Design review of a minibinder against a MarR family regulator

The binder covered a mostly helical surface on a MarR family transcriptional regulator from Bacillota. Aromatic and methionine side chains filled the middle of this surface, with a cysteine-bearing loop on one side and a long helix carrying several charged residues on the other.

Target sequence: MHSQQELARFREIIRLLGKNINFFDKFGASCCGISASQWQVIWEIGSAGEISLNEVAALLNLDSSTMSRAINNLAAQDVVQRQTDPVDRRYVKIHLTPKGMDFYRRMEEMIERYYGTVLYSIPADKRNQVTESLELLLKALQENKCC

Starting binder sequence: PPMTRREQAVEQMDEFIEIASRVDFLSDDEDERAFLRRLSNAYNRAMFAAMAFLINGDDDDDELFDNLLRRRDELVRLYQEYQRRRAARQRRQQ

Modelled complex:
Amino acid sequence: MHSQQELARFREIIRLLGKNINFFDKFGASCCGISASQWQVIWEIGSAGEISLNEVAALLNLDSSTMSRAINNLAAQDVVQRQTDPVDRRYVKIHLTPKGMDFYRRMEEMIERYYGTVLYSIPADKRNQVTESLELLLKALQENKCC
Amino acid sequence: PPMTRREQAVEQMDEFIEIASRVDFLSDDEDERAFLRRLSNAYNRAMFAAMAFLINGDDDDDELFDNLLRRRDELVRLYQEYQRRRAARQRRQQ
Repeated sequence: MHSQQELARFREIIRLLGKNINFFDKFGASCCGISASQWQVIWEIGSAGEISLNEVAALLNLDSSTMSRAINNLAAQDVVQRQTDPVDRRYVKIHLTPKGMDFYRRMEEMIERYYGTVLYSIPADKRNQVTESLELLLKALQENKCC
Repeated sequence: PPMTRREQAVEQMDEFIEIASRVDFLSDDEDERAFLRRLSNAYNRAMFAAMAFLINGDDDDDELFDNLLRRRDELVRLYQEYQRRRAARQRRQQ
């Protein structure tokens, strides 16, 4: 049936996208005593501006103990700062320090450049089609998240 | 007085940014796009090496600093090749 062939093609494309899409696995993890997860933590905090520990753990699918260790390491290096909610100390807000923000801005430039080269590699008359298709895919994935 | 390794890493990040500012990363030519991807990747690796040294390294950390120097050398080599390609391209257009 053509629908089984369509599904098989779709699954293979999704698998290959998953292997190829993580910027930090490509450039961060290979070199330097800082894991791809730690770079990704800096990125998510910078993108949010201020975020709770539980929220960033959920975004990265990391358990709270793994996330707490990553935050402790980055705080010790003056990259992030914790701020405990004075009313409910279980609410810990996290933001980047000036040092961490400088790293975030450098990562932002690198990510924009990398994905710019990917986009520019697509024929100009197909770029909108590709972006629109990815938006549809993202919506479908978000609507079908487990739990 | 000699700069510390941390001061050198900051200066090298500034050098990497300067290199990137001089590169036209957009090209209609497929072979040039492939080369520009290699140059962009080398820039990203050099920047991450510098940032990692600034987060985790100190003046005694030879491994992290040597990795930064390796990534810098690769970036500089590819930038020199970019300059040669650009010069050759300009001669053909004359």

The 94-residue binder had three helices, with helix 2 making most of the contacts. All structures and changes in binding described here came from computation, and none was measured. Each candidate was made from the baseline, meaning the best design up to that point, and compared with it.

1. The p.Ser40Trp candidate's affinity was estimated to be far lower than the baseline's. On binder helix 2, serine had only grazed target Arg113, whereas tryptophan lay against both Arg113 and Tyr114. However, binder Phe25, Asn44 and Arg45 lost their packing against target Arg113, Phe23 and Phe27, respectively. The bulky ring may have made room for itself at its neighbours' expense, and it was not kept.

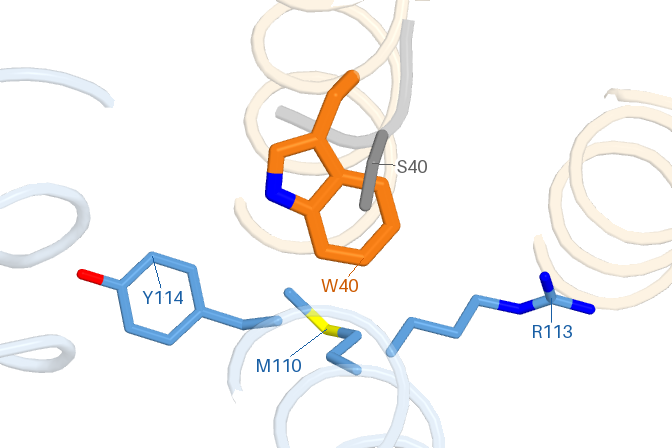
The p.Ser40Trp site with target Met110, Arg113 and Tyr114, showing the old side chain in gray, the new one in orange and target residues in blue. The close-ups each come from a single predicted structure, whose polar contacts are dashed; the description keeps to bonds found in a majority of the models.

2. The computed read on p.Leu26Phe/p.Leu54Pro/p.Ile55Trp was a probable large loss in affinity. No reliable pose emerged, so the new contacts were unknown. In the baseline, binder Leu26 rested on target Tyr120, Leu54 met target Lys99 and Phe103, and Ile55 nestled among target Ile34, Trp39, Gln77, Val79 and Phe103. Proline could have distorted helix 2, and tryptophan could have overfilled the pocket, but neither was tested alone. The baseline stood.

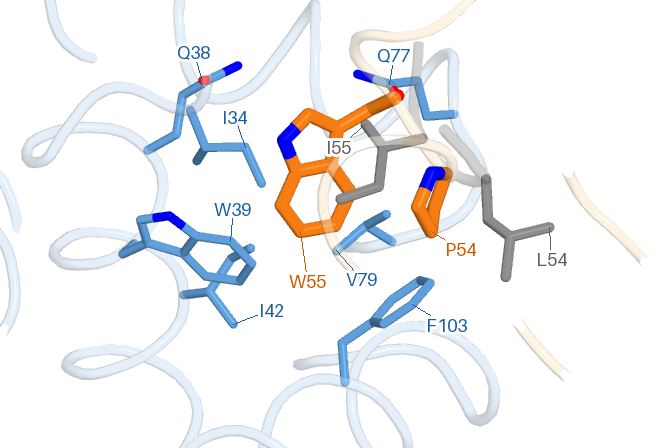
The p.Leu54Pro/p.Ile55Trp sites with target Ile34, Gln38, Trp39, Ile42, Gln77, Val79 and Phe103.

3. With p.Ser21Arg swapped in, the binder was predicted to bind much like the baseline. Neither side chain made a lasting target contact from this position on helix 1, so the added length and positive charge apparently found no partner. Serine was retained.

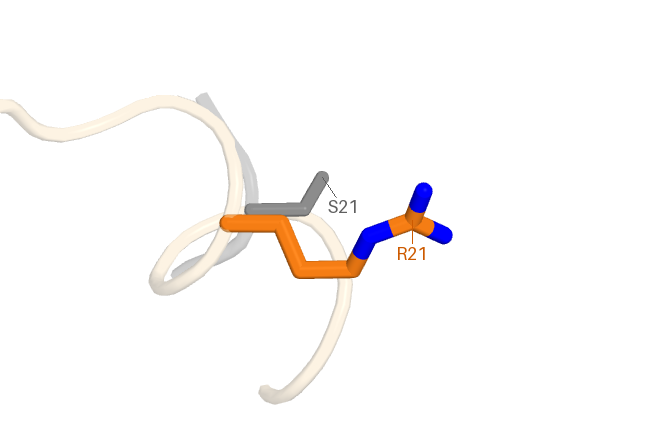
The p.Ser21Arg site, with no target residue near enough to be drawn.

4. Following p.Asn41Gln, predicted affinity increased relative to the baseline. Both amides lay against target Phe27 from binder helix 2, but glutamine is longer by one methylene. Elsewhere, binder Ala20 and Phe25 picked up target Arg113 and Thr117, respectively, while binder Arg45 eased off target Phe27 and binder Asn56 lost a hydrogen bond. The contacts did not clearly explain the gain. This candidate became the baseline.

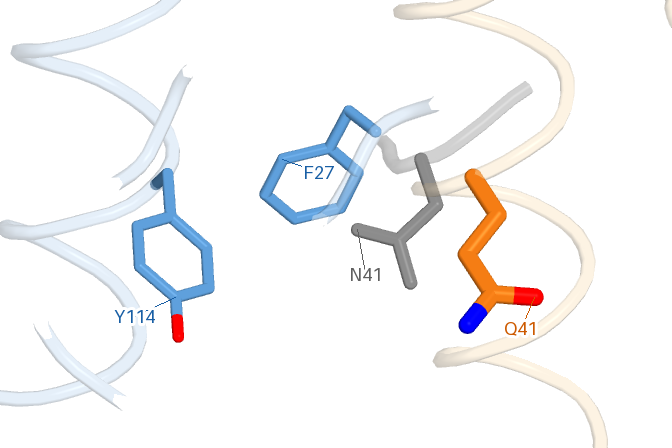
The p.Asn41Gln site with target Phe27 and Tyr114.

5. With p.Met13Trp/p.Ala52Val/p.Asn67Leu, the target was expected to be held far more weakly. The binder could not be placed with confidence. Beforehand, its Met13 on helix 1 had leaned on target Arg106, Ala52 on helix 2 had sat against target Cys32, and Asn67 on helix 3 had skimmed target Cys31 and Cys32. Crowding by larger side chains was plausible, but no single mutation could be blamed. All were dropped.

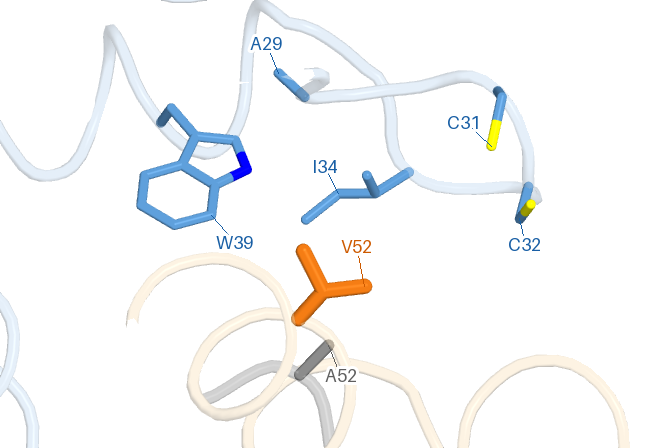
The p.Ala52Val site with target Ala29, Cys31, Cys32, Ile34 and Trp39.

6. Modelled affinity following p.Met47Ile turned out far lower. From binder helix 2, methionine had spanned target Arg106 and Met110, while isoleucine reached only Met110. Nearby binder Tyr43 also moved from target Met110 to Arg113. Hydrophobicity alone seemed insufficient here, since a shorter, beta-branched residue probably could not follow the path of the flexible methionine. Met47 stayed.

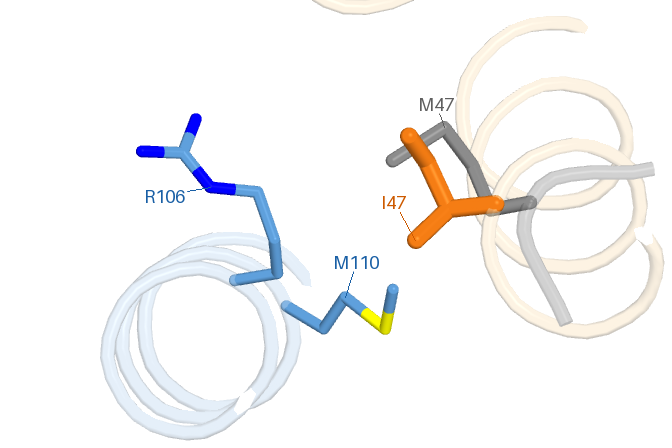
The p.Met47Ile site with target Arg106 and Met110.

7. The p.Met13Asp/p.Ile17Gln/p.Met47Glu candidate's affinity was estimated to be far below the baseline's. On binder helix 1, Asp13 replaced packing against target Arg106 with a salt bridge, and Gln17 settled against the same arginine. Binder Glu47 kept target Met110 but lost Arg106. The cost of putting a carboxylate against a nonpolar surface may have outweighed the new ion pair, although the mutations were not separated. None was carried forward.

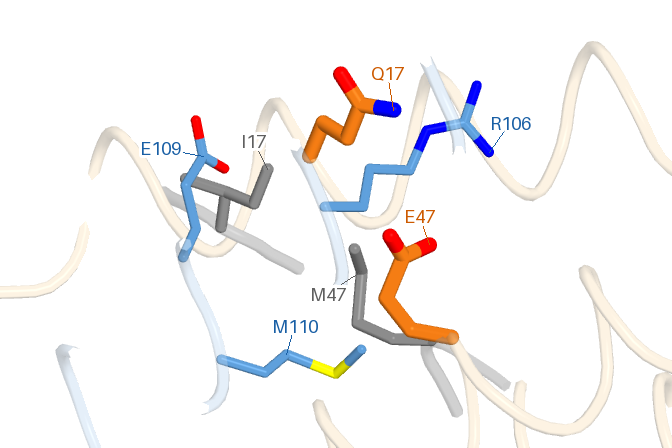
The p.Ile17Gln/p.Met47Glu sites with target Arg106, Glu109 and Met110.

8. For p.Leu26Gln/p.Arg45Lys/p.Asn67Gln, the prediction was a probable loss in affinity. In the binder's loop, Leu26 had covered target Thr117, Tyr120 and Ser121, but glutamine merely brushed Tyr120. Binder Lys45 gained packing against target Phe27, and binder Gln67 hydrogen-bonded to the backbone of target Cys32. These additions perhaps failed to offset the looser loop, where binder Phe25 also left target Thr117. The baseline was unchanged.

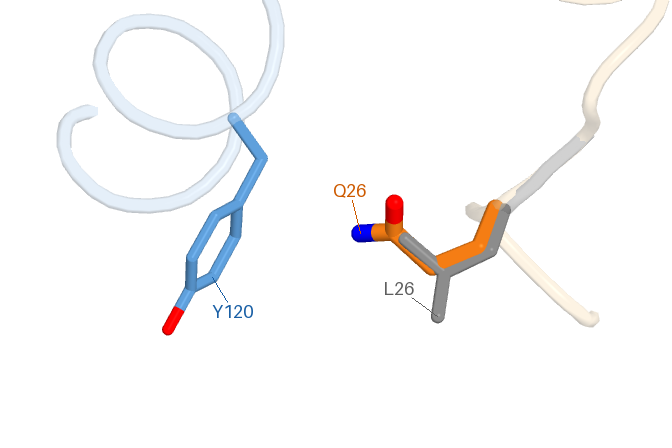
The p.Leu26Gln site with target Tyr120, the old binder overlaid on the new pose.

9. With p.Phe25Met/p.Phe48Leu/p.Asn67Asp swapped in, the design ended up a much weaker predicted binder. Its Phe48, on helix 2, had sat among target Phe23, Phe24, Ala29, Trp39 and Met110. Leucine kept the last two but otherwise met Phe27 and Cys32, and the pose shifted. Binder Met25 made only glancing contact, and Asp67 made no steady one. Removing a ring from the aromatic cluster was a likely, though unisolated, cause. The candidate was set aside.

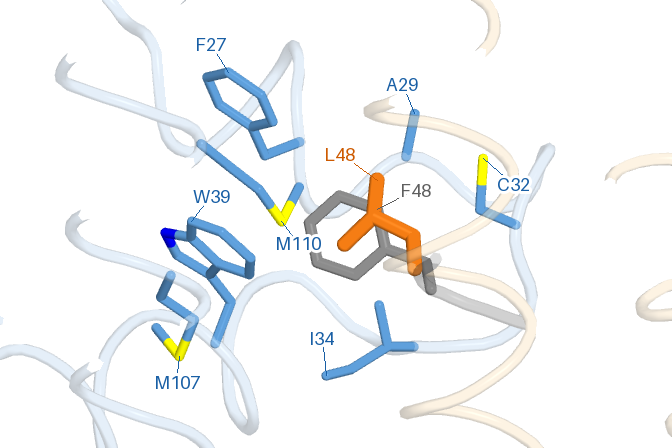
The p.Phe48Leu site with target Phe27, Ala29, Cys32, Ile34, Trp39, Met107 and Met110.

10. With p.Met51Phe, the target was expected to be held more weakly. Methionine on binder helix 2 had fitted against target Trp39, Phe103 and Met107, and phenylalanine added Arg106 and Met110. Yet binder Phe25, Asn44 and Ala52 lost target Thr117, Phe27 and Cys32, respectively. The rigid ring touched more of the target but may have spoiled the surrounding fit. Methionine was kept.

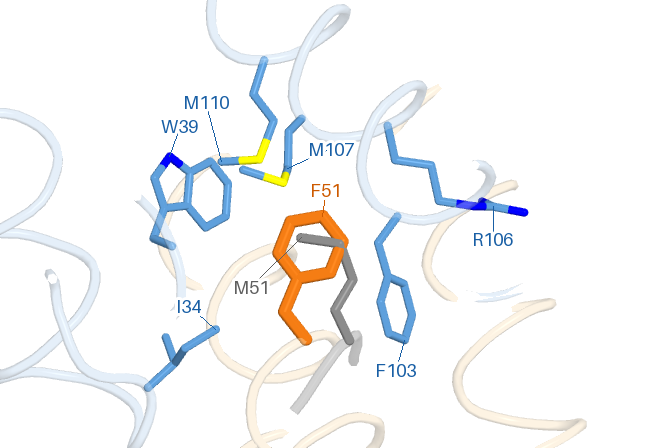
The p.Met51Phe site with target Ile34, Trp39, Phe103, Arg106, Met107 and Met110.

11. Computed affinity following p.Ile17Asp turned out higher. Isoleucine on binder helix 1 had made only faint contact with target Arg106, Glu109 and Arg113. Aspartate formed a salt bridge with Arg106, which also gained a hydrogen bond to the backbone of binder Met13. Pairing with the arginine apparently outweighed repulsion from nearby target Glu109. Asp17 joined Gln41 in the baseline.

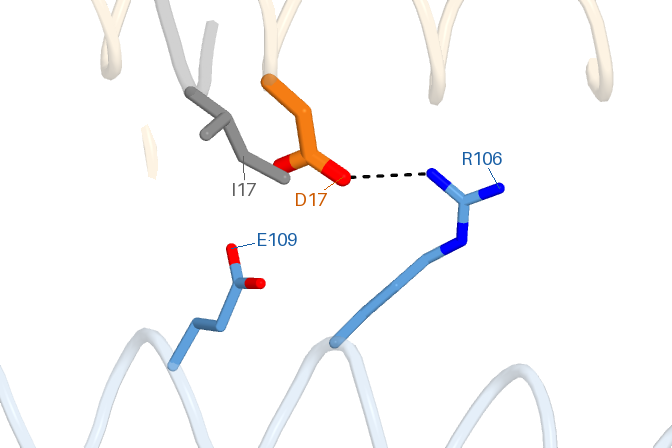
The p.Ile17Asp site with target Arg106 and Glu109.

12. Following p.Leu26Asp/p.Ser40Val/p.Asn44Ile, predicted affinity increased over the baseline. On binder helix 2, Asn44 had packed only against target Met110, whereas isoleucine also engaged Phe23, Phe27 and Tyr114. Binder Val40 rested on target Arg113 and Thr117, and binder Asp26 stayed against target Tyr120. Modest hydrophobic side chains probably filled this stretch better than the polar ones, without the bulk of the earlier Trp40. The credit belonged to the set, and all three were carried forward.

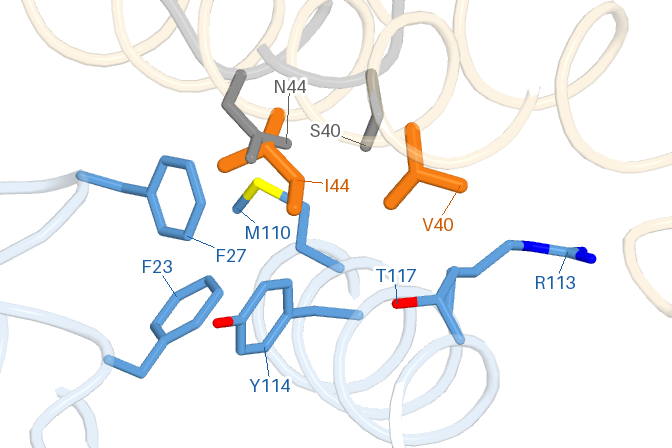
The p.Ser40Val/p.Asn44Ile sites with target Phe23, Phe27, Met110, Arg113, Tyr114 and Thr117.

13. The p.Met47Asp/p.Leu75Phe/p.Gln90Arg candidate's affinity was estimated to be lower than the baseline's. Positions 75 and 90 on binder helix 3 had no stable target contact before or after. Binder Asp47 kept target Met110 but lost Arg106, as isoleucine and glutamate had. That recurring loss pointed to position 47, though effects on the binder's own fold could not be excluded. The mutations were discarded.

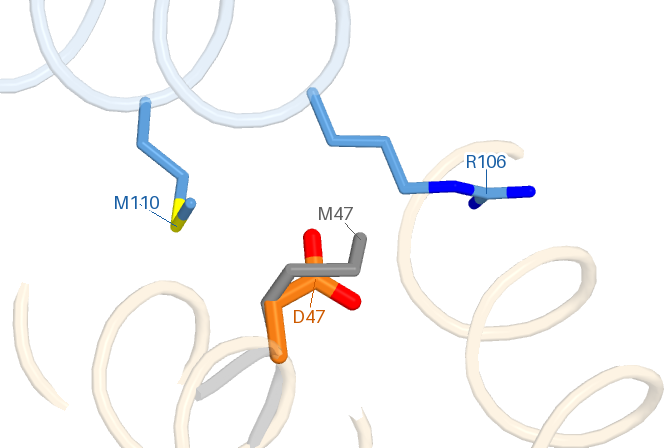
The p.Met47Asp site with target Arg106 and Met110.

14. The computed read on p.Leu54His was probably no real difference. Near the end of binder helix 2, histidine preserved the contact with target Phe103 and exchanged a backbone hydrogen bond to target Lys99 for packing against it. The position seemed to tolerate a more polar ring without benefiting from it, and leucine remained.

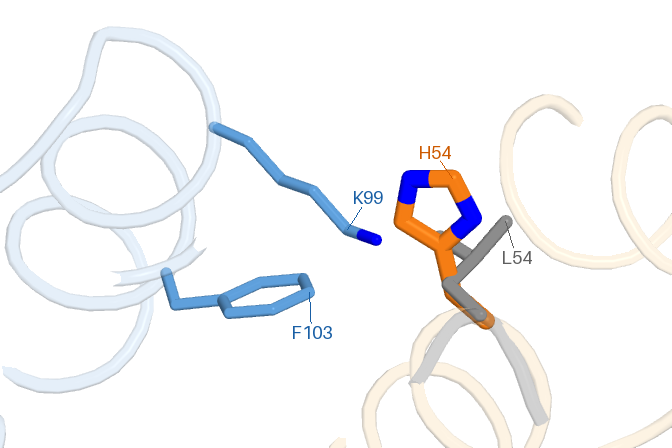
The p.Leu54His site with target Lys99 and Phe103.

15. With p.Ile44Val swapped in, the binder was modelled as binding about as well as the baseline. Valine, smaller by one carbon, gave up target Tyr114 but held Phe23, Phe27 and Met110, while binder Phe25 gained target Thr117. Either branched hydrophobic residue therefore appeared adequate at this point on helix 2. Isoleucine was retained.

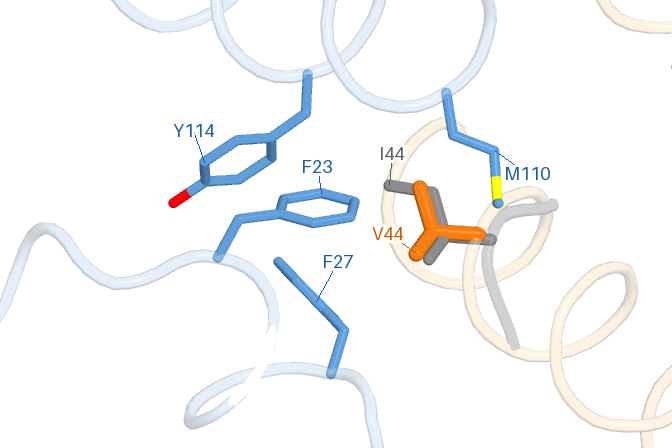
The p.Ile44Val site with target Phe23, Phe27 and Met110.

16. With p.Asp26Tyr, the target was expected to be held about equally tightly. Both residues lay against target Tyr120 from the binder's loop, and the larger ring found no further partner. This suggested that aspartate's charge was not essential there. The baseline was left as it was.

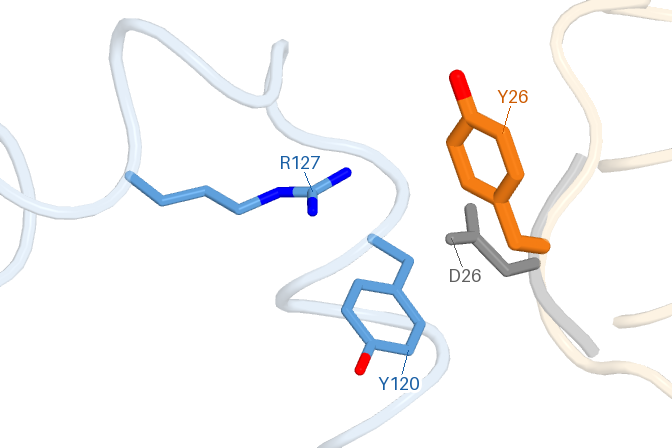
The p.Asp26Tyr site with target Tyr120 and Arg127.

The best design overall was candidate 12, which carried p.Ile17Asp/p.Leu26Asp/p.Ser40Val/p.Asn41Gln/p.Asn44Ile. It was predicted to bind far better than the starting design, and its interface was modelled with confidence.

Final binder sequence: PPMTRREQAVEQMDEFDEIASRVDFDSDDEDERAFLRRLVQAYIRAMFAAMAFLINGDDDDDELFDNLLRRRDELVRLYQEYQRRRAARQRRQQ

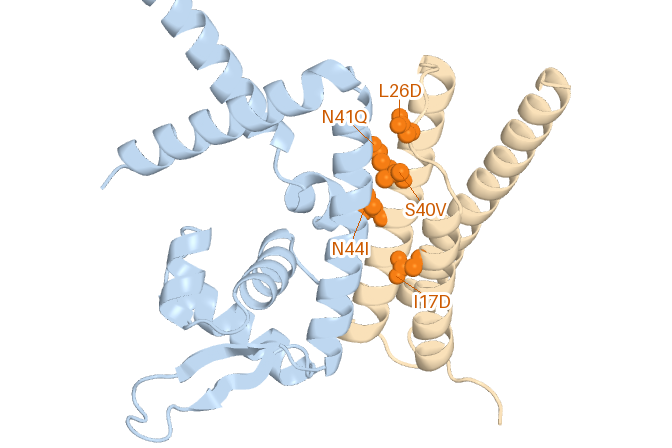
The whole final complex, with the target in pale blue, the binder in pale orange and side chains that differ from the start as orange spheres.

The predictions favored a binder whose helix 2 presented a closely fitted hydrophobic face. That meant an aromatic Phe48 among the target's phenylalanines and Trp39, a flexible Met47 across target Arg106 and Met110, and Met51 against target Trp39 and Phe103. Binder Ala52 sat beside target Cys32, and Ile55 filled the pocket around target Ile34 and Val79. Single mutations supported both methionines, while the evidence for positions 48, 52 and 55 came only from combinations.

Around that core, the predictions favored aspartate at binder position 17 to pair with target Arg106, glutamine at 41 beside target Phe27 and, as part of a joint change, compact hydrophobic residues at 40 and 44. Positions 21, 26 and 54 each tolerated a substitution without gain. The predictions argued against large rings at 40 and 51, branching or negative charge at 47 and, less certainly, proline within helix 2. Extra contact at one position was a poor guide to predicted affinity unless the fit of the rest of the interface was considered with it.